The target is a cyanobacterial protein containing a DUF4258 domain, and the binder is a 124-residue nanobody.

Target sequence: MPIDFPYILTNHARKRIMQRGISLDWIVRVLENPDHEEADAEDPELFKAWGYIPESGDRVVCVVYNETTDPWRIVTAYFDRAPWDR

Starting nanobody: QVQLVESGGGLVQAGGSLRLSCAASRRDFFKRPMAWFRQAPGKEREFVAKIGKILGTTTYGDSVKGRFTISRDNAEYLVYLQMDSLKPEDTAVYYCAAKRRGSRDFSAEDAYYWGQGTQVTVSS

Predicted starting complex, target first:
């Protein structure tokens, strides 16, 4: 994680994300300049950010995060369909 | 609601320099990518520069590359636009912008929250 990175990621969440084939570098990239963001439909404390990852074959990664806690948290990440194609 | 306040606009001679500032709240500053856009009379808003919220990765419009620099001051919650080698064509209202969440519209005007704007006039 970069020195000024304001999010934490638990060891459990990190392990599960990496098992999906998603690097932490991709998560940081998506959060840095997401292609799309929206609030989670079911949990008002959560937000989702999506971004293309060219080196994954132009797949889209969704990052679920929470900015209501101190420190902020990355809850999970997964490959997803682009929300702008719906 | 996101509140953005621009400052630093004014009149400057061609070839001169000017630095614009944009103030945001502490929480909003770290939650959103920030950008500068500009709008000349009778034209649509034009992308100038953007800066990422975590690493500070910068991107520039082709017309300003090499002349303008976007940066952020995380301690003061400020985003700067340093404008060097100014030309009369840079005359516009300059807007600070913060990336809006939940937008499905990719037009510049609907994808961002906007400040009030600051006028930059470059005389020949």
């Amino acid at each position: 994680m970069p020195i000024d990175f304001p999010y934490i990621l638990t060891n459990h969440a990190r392990k599960r994300i990496m098992q999906r084939g998603i690097s932490l570098d991709w998560i940081v990239r998506v959060l840095e300049n997401p292609d799309h963001e929206e609030a989670d439909a079911e949990d008002p404390e959560l937000f989702k950010a999506w971004g293309y990852i060219p080196e994954s074959g132009d797949r889209v990664v969704c990052v679920v995060y929470n900015e209501t806690t101190d420190p902020w948290r990355i809850v999970t990440a997964y490959f997803d369909r682009a929300p702008w194609d719906r | 609601q996101v509140q953005l306040v621009e400052s630093g606009g004014g009149l400057v001679q061609a070839g001169g320099s000017l630095r614009l500032s944009c103030a945001a709240s502490r929480r909003d500053f770290f939650k959103r990518p920030m950008a500068w856009f500009r709008q000349a009379p009778g034209k649509e808003r034009e992308f100038v520069a953007k800066i990422g919220k975590i690493l500070g990765t910068t991107t520039y419009g082709d017309s300003v590359k090499g002349r303008f620099t976007i940066s952020r001051d995380n301690a003061e919650y400020l985003v700067y636009l340093q404008m060097d080698s100014l030309k009369p064509e840079d005359t516009a209202v300059y807007y600070c912008a913060a990336k809006r969440r939940g937008s499905r519209d990719f037009s510049a005007e609907d994808a961002y929250y906007w400040g009030q704007g600051t006028q930059v006039t470059v005389s020949s």

The target site runs from a helix (Val28, Leu31, Glu32) through Asn33 and Pro34 into a strand (Asp35 to Glu37), with Glu67, Asp70 and Trp72 on a nearby loop. Numbering is sequential along each chain, not by an antibody scheme.

All structures and outcomes here are computed, and real binding may differ. Each mutant is built on the current lead, initially the starting nanobody. Mutations are always in the binder, and the residues they contact are the target's.

## Mutant 1

What do F30A, P33D, I54N and R104K do? Phe30 rests on Trp72, and Ile54 on Phe5, Leu31 and Glu32; the other two only graze the target.

Result: Predicted affinity falls, and the model cannot place the binder confidently. Losing two hydrophobic contacts and adding an acid near Glu32 could both hurt.

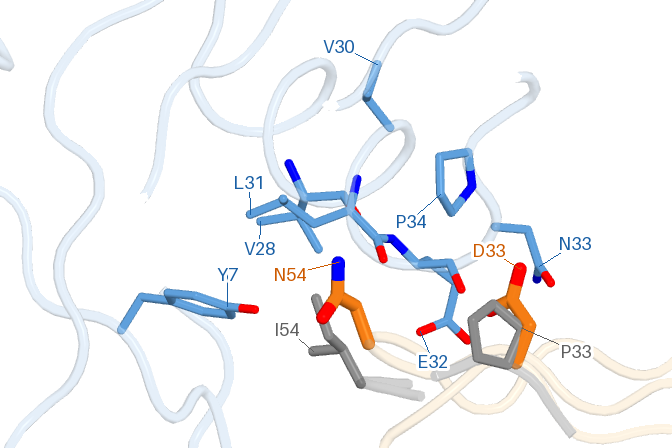
I54N and P33D on the lead's pose near target Leu31 and Glu32, with old side chains gray, new ones orange and target residues blue. Only one of the repeated predictions is pictured each time, with dashes for its possible hydrogen bonds; the text counts only contacts that most of the models share.

## Mutant 2

How about L55E, T57F, K99Y and S103A? Leu55 contacts Pro2, Val28 and Glu32, Thr57 hydrogen-bonds to Glu32, Lys99 brushes Pro34, and Ser103 bonds to His36.

Result: The predicted effect is negative, with no reliable pose. Glu32 would lose a hydroxyl partner and gain a like-charged neighbor.

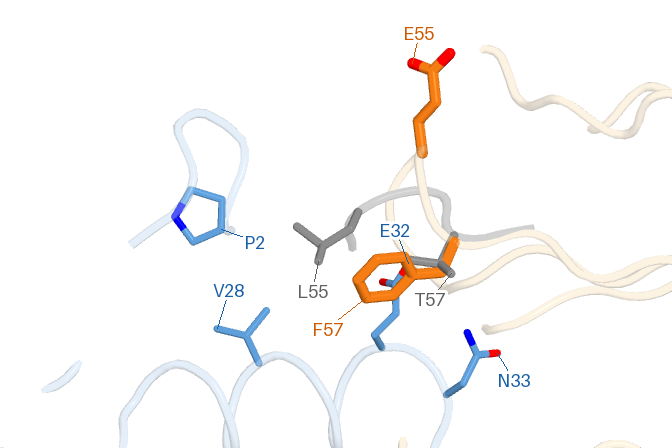
L55E and T57F on the lead's pose, beside target Val28 and Glu32.

## Mutant 3

What happens with I51F and G52S? Ile51 has no steady contact, while Gly52 skims Glu32 and Asn33.

Result: Predicted affinity falls sharply, and the pose becomes uncertain. Either larger residue might distort CDR2, the binder loop holding Glu32.

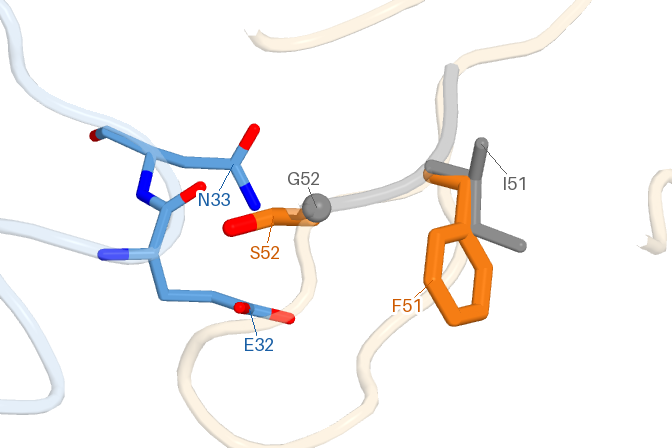
G52S and I51F on the lead's pose, near target Glu32 and Asn33.

## Mutant 4

What of G52E with S103Y? Gly52 lies by Glu32, and Ser103 has a backbone hydrogen bond with His36.

Result: The predicted effect is negative, leaving no trustworthy pose. Position 52 may lack room for a side chain, though the tyrosine could also matter.

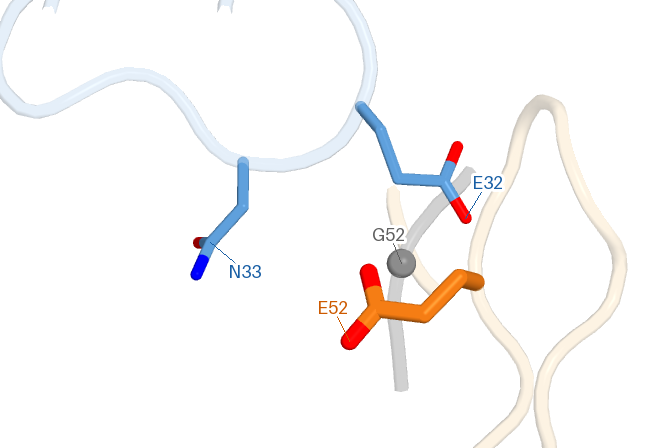
G52E beside target Glu32 and Asn33.

## Mutant 5

How do K31W, I51L, G52L and K99W fare? Lys31 lies against Glu67 and Trp72; the others make little or no contact.

Result: Predicted affinity falls steeply, without a dependable pose. Added bulk, again including position 52, is a plausible cause.

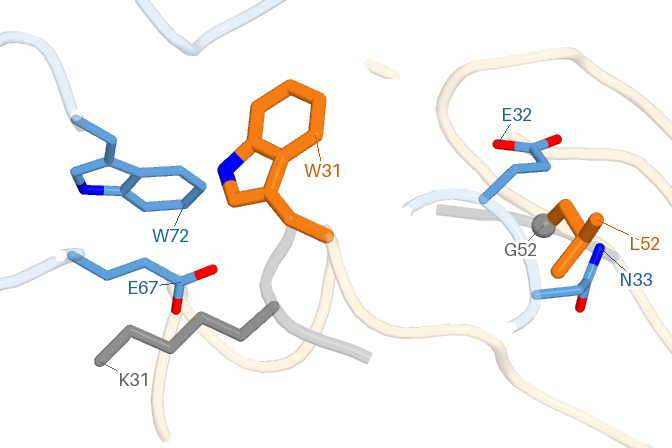
K31W and G52L on the lead's pose, with target Glu32, Glu67 and Trp72.

## Mutant 6

What follows from K53V, L55F, T57M and R101A? Lys53 and Arg101 each form salt bridges with Glu37 and Glu67, while Leu55 and Thr57 hold Glu32.

Result: The predicted effect is negative, and placement is unclear. Removing two positive charges probably leaves those glutamates short of partners.

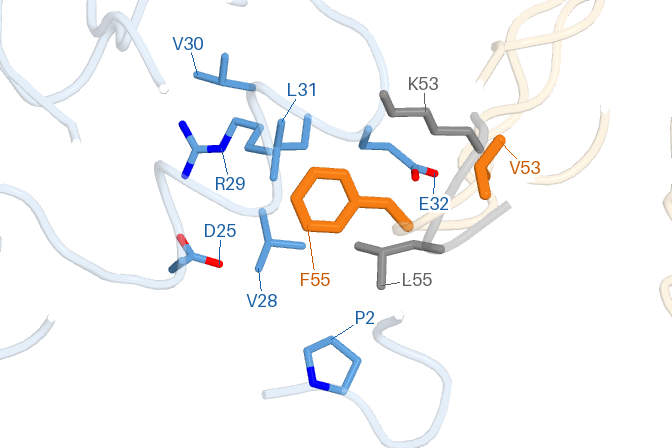
L55F and K53V on the lead's pose, near target Val28, Leu31 and Glu32.

## Mutant 7

What about K31T, K53R and I54L? Lys31 touches Glu67 and Trp72, Lys53 pairs with Glu37 and Glu67, and Ile54 meets Phe5, Leu31 and Glu32.

Result: Predicted affinity rises, making this the current lead. Arg53 keeps the Glu37 bridge and hydrogen-bonds to Leu31's backbone, Leu54 reaches Pro6, and Thr31 stays on Trp72. Binder Arg27 now pairs with Glu67. Arginine's multiple hydrogen-bond donors may suit a spot offering both an acid and exposed backbone.

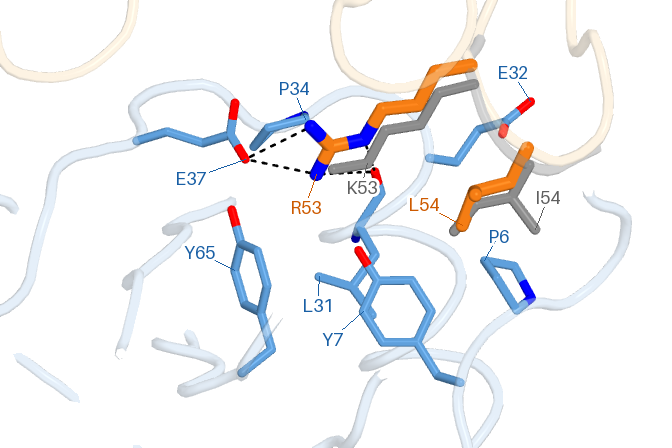
I54L and K53R among target Pro6, Leu31, Glu32 and Glu37.

## Mutant 8

What do R53M and L55R bring? Arg53 bonds to Leu31, Glu32 and Glu37, and Leu55 sits on Val28 and Glu32.

Result: The predicted effect is strongly negative, with no settled pose. Net charge is unchanged, suggesting that its location matters: methionine cannot pair with Glu37, and arginine would face hydrophobic Val28.

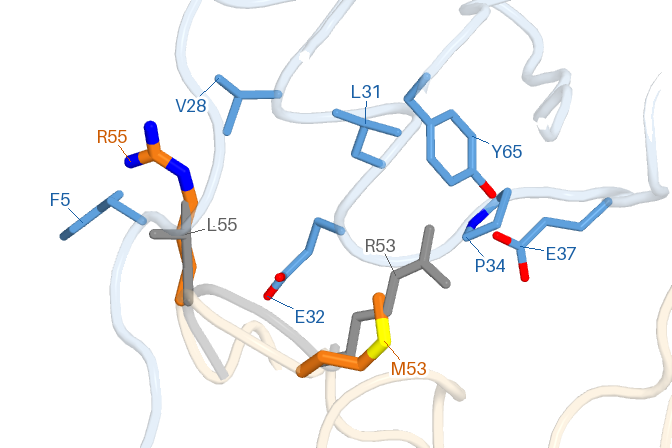
R53M and L55R on the lead's pose, with target Val28, Glu32 and Glu37.

## Mutant 9

How do R53Y, L54V and G102H play out? Arg53 bridges to Glu37, Leu54 covers Pro6 and Leu31, and Gly102 bonds backbone to backbone with Glu37.

Result: Predicted affinity falls a long way, and the pose is doubtful. Two links to Glu37 are at risk together, which may explain it.

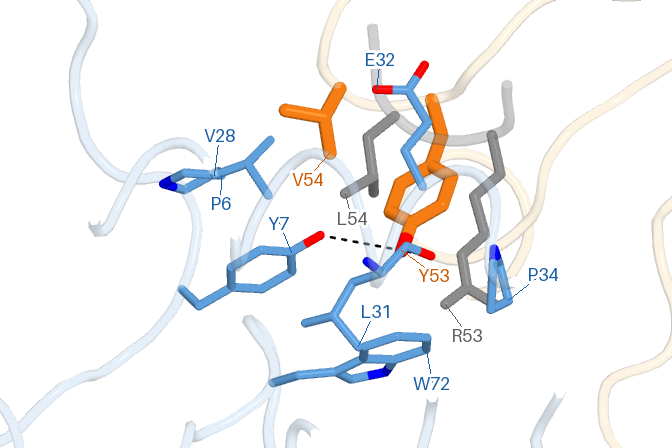
L54V and R53Y near target Pro6, Leu31 and Glu32.

## Mutant 10

What comes of P33F, G52S, G102R and F106W? Binder Pro33 leans on target Asn33, Gly52 skims Glu32, Gly102 bonds to Glu37, and Phe106 now lacks steady contact.

Result: A large negative effect is predicted, with no convincing pose. Even arginine near an acid may not compensate for crowding where two glycines sat.

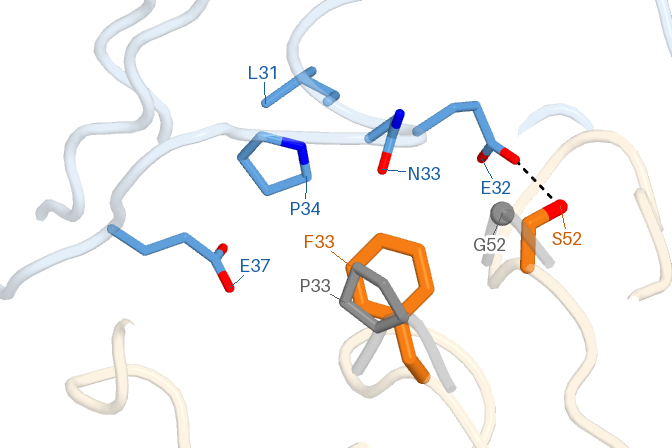
P33F and G52S beside target Glu32, Asn33 and Pro34.

## Mutant 11

And R53Y, L54T, G102N and F106Y? Arg53 and Gly102 engage Glu37, Leu54 lies on Pro6 and Leu31, and Phe106 has no regular partner.

Result: Predicted affinity falls heavily, and placement is unreliable. These neutral polar groups seem poor substitutes for a salt bridge and hydrophobic packing.

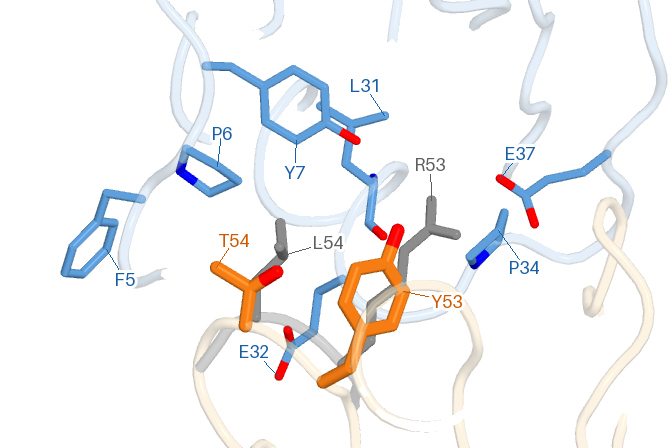
L54T and R53Y on the lead's pose, with target Pro6, Leu31 and Glu37.

## Mutant 12

Where do G52Y, L54I and F106I lead? Gly52 borders Glu32 and Asn33, Leu54 contacts Pro6, Leu31 and Glu32, and Phe106 touches nothing steadily.

Result: The predicted effect is severely negative, with no clear pose. Since the starting design accommodates Ile54, the bulky Tyr52 is the likelier cause.

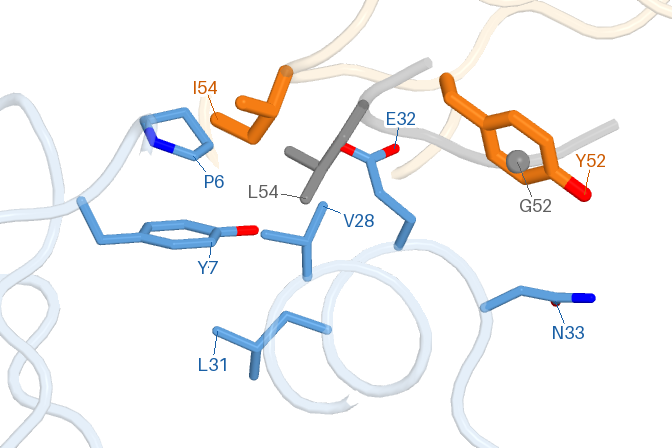
L54I and G52Y near target Leu31, Glu32 and Asn33.

## Mutant 13

What about T31K and L54I, both reversions, plus S107T? Thr31 touches Trp72, Leu54 touches Pro6, Leu31 and Glu32, and Ser107 has no steady contact.

Result: Predicted affinity falls, and the pose shifts. Lys31 bridges to Glu67 while binder Arg27 loses that bridge, and Ile54 trades Pro6 for Trp72. The new salt bridge may merely replace an existing one.

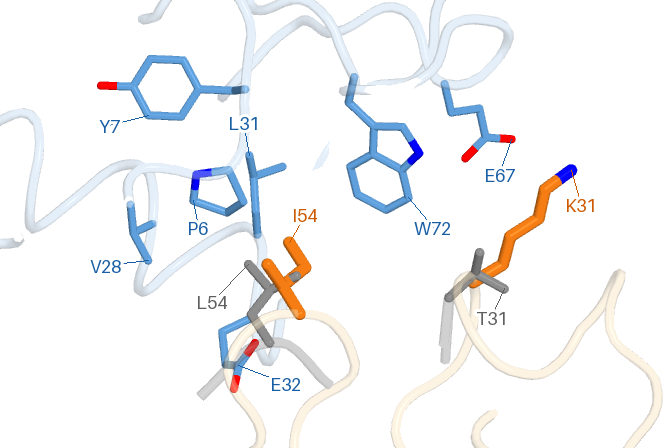
L54I and T31K with target Pro6, Leu31, Glu67 and Trp72.

## Mutant 14

What do F106R and A108P do? Neither Phe106 nor Ala108, both in CDR3, touches the target consistently.

Result: The predicted effect is positive, and both mutations join the current lead. Neither makes steady contact, but binder Arg53 gains Trp72 and Arg101 hydrogen-bonds to Tyr65, while Leu54 leaves Leu31. The benefit may be indirect, through a stiffer loop or extra positive charge near an acidic target.

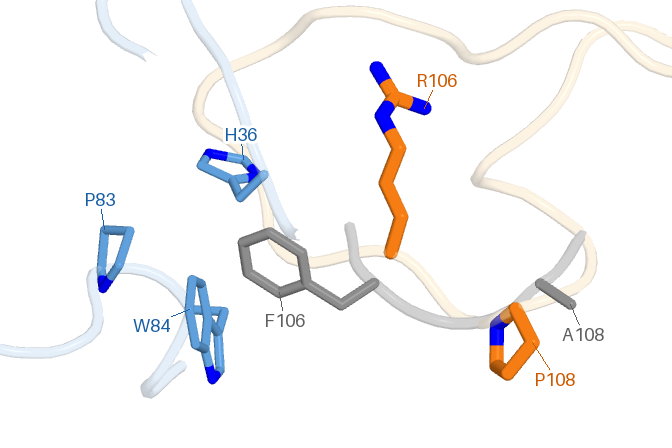
F106R and A108P, with target His36, Pro83 and Trp84.

## Mutant 15

How do P33N, L54I, R104K and D105G fare? Pro33 meets target Asn33, Leu54 now rests on Pro6 and Tyr7, Arg104 grazes His36, and Asp105 lacks steady contact.

Result: Predicted affinity is about unchanged, so the current lead stays. Binder Asn33 hydrogen-bonds to target Asn33 and Glu32's backbone, and Ile54 packs against Phe5, Leu31 and Trp72. Binder Lys50 and Arg53 lose some packing, perhaps offsetting those gains.

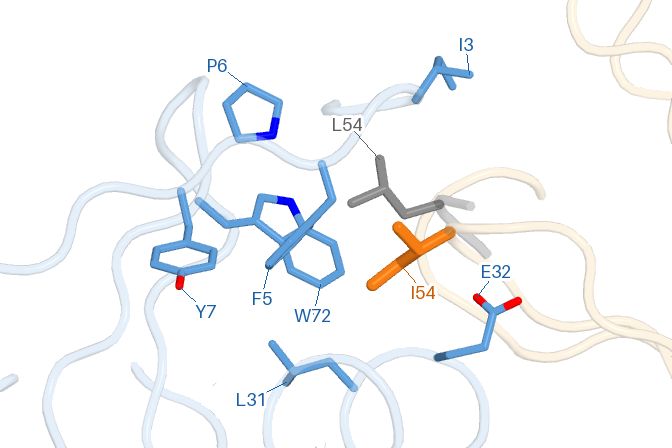
L54I among target Phe5, Pro6, Leu31 and Trp72.

## Mutant 16

What happens with F30R, P33N, K99L and Y112E? Phe30 now only brushes Trp72, Pro33 contacts target Asn33, Lys99 grazes Pro34 and Asp35, and Tyr112 has no steady partner.

Result: Predicted affinity rises, and all four carry forward. The pose shifts: binder Arg30 and Arg26 both bridge to Asp70, and Arg30 bonds to Thr69's backbone. Binder Asn33 repeats its hydrogen bonds. Reaching Asp70 plausibly helps, though no mutation is isolated.

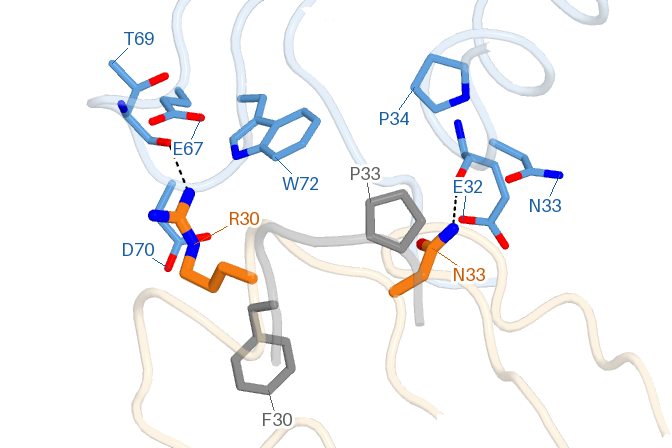
F30R and P33N with target Glu32, Asn33, Thr69 and Asp70.

## Mutant 17

What of R26K, R53S, R101L and G102S? Arg26 pairs with Asp70, Arg53 with Glu37, and Arg101 with Glu37 and Glu67; Gly102 now only skims the strand.

Result: The predicted effect is strongly negative, and the pose is unresolved. Glu37 loses both charged partners, a likely cause.

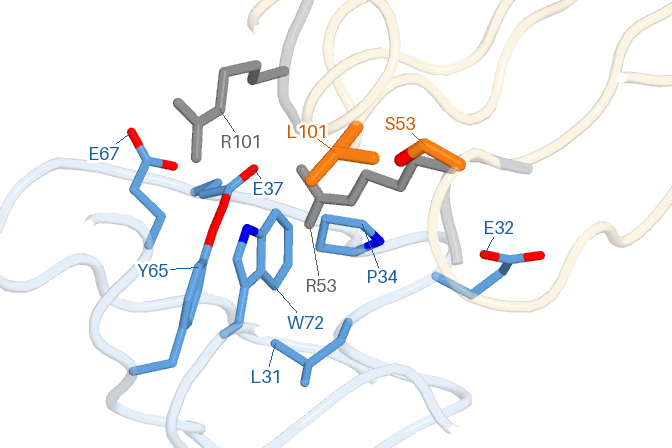
R101L and R53S on the lead's pose, near target Glu37, Tyr65 and Glu67.

## Mutant 18

How about L55I, R100K and S103G? Leu55 contacts Val28 and Glu32, Arg100 has no steady contact, and Ser103 now just brushes target Asn33 and Pro34.

Result: Predicted affinity rises, giving a new current lead. Ile55 adds Pro6, Gly103 forms a backbone hydrogen bond with Pro34, and binder Arg53 also packs on Pro34. Isoleucine may fit the hydrophobic patch better, and glycine may let CDR3 approach more closely.

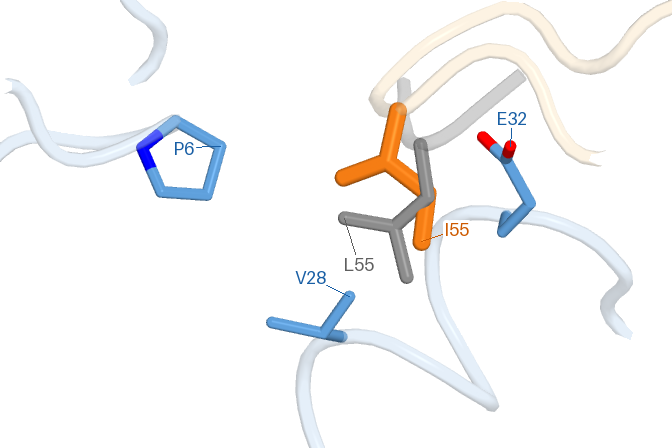
L55I with target Pro6, Val28 and Glu32.

## Mutant 19

What do N33D and K50L do? Binder Asn33 and Lys50 both hydrogen-bond to target Asn33, and the former also to Glu32's backbone.

Result: Predicted affinity falls sharply, with no credible pose. Both mutations remove side-chain hydrogen-bond donors, and aspartate probably repels Glu32.

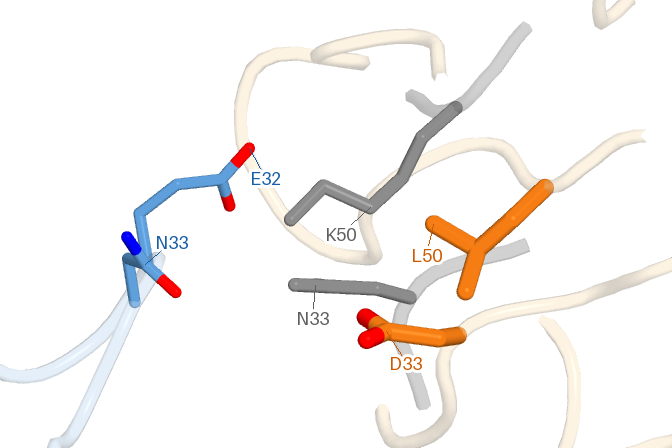
N33D and K50L beside target Glu32 and Asn33.

## What this target wants

The best design is mutant 18, which also carries the mutations of mutants 7, 14 and 16. Its predicted affinity is far above the start's, and its modelled interface is confident.

Final nanobody: QVQLVESGGGLVQAGGSLRLSCAASRRDFRTRNMAWFRQAPGKEREFVAKIGRLIGTTTYGDSVKGRFTISRDNAEYLVYLQMDSLKPEDTAVYYCAALKRGGRDRSPEDAEYWGQGTQVTVSS

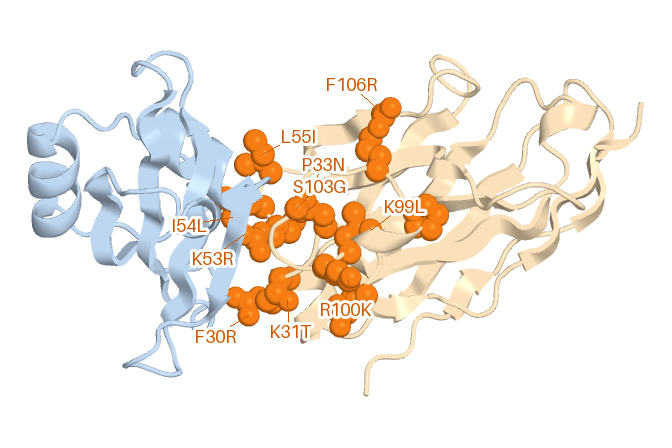
The final complex, target pale blue and binder pale orange, with side chains that differ from the start as orange spheres.

The predictions favor positive charges placed against the target's acids: binder Arg53 and Arg101 at Glu37, Arg27 and Arg101 at Glu67, Arg26 at Asp70 with Arg30 alongside, and Arg104 at Asp35. They also favor a CDR2 whose backbone, from 53 to 57, wraps target Glu32, helped by the hydroxyl of Thr57.

Binder positions 54 and 55 do best with branched hydrophobic residues, leucine and isoleucine, over target Pro6, Val28 and Leu31. Hydrogen-bond donors at binder 33 and 50 suit target Asn33, and glycine at 103 suits a close approach to Pro34.

The predictions disfavor neutral residues at binder 53 or 101, acids near target Glu32, and replacing binder Gly52 or Gly102. Each of these changes came with other mutations, so they are recurring patterns rather than isolated effects.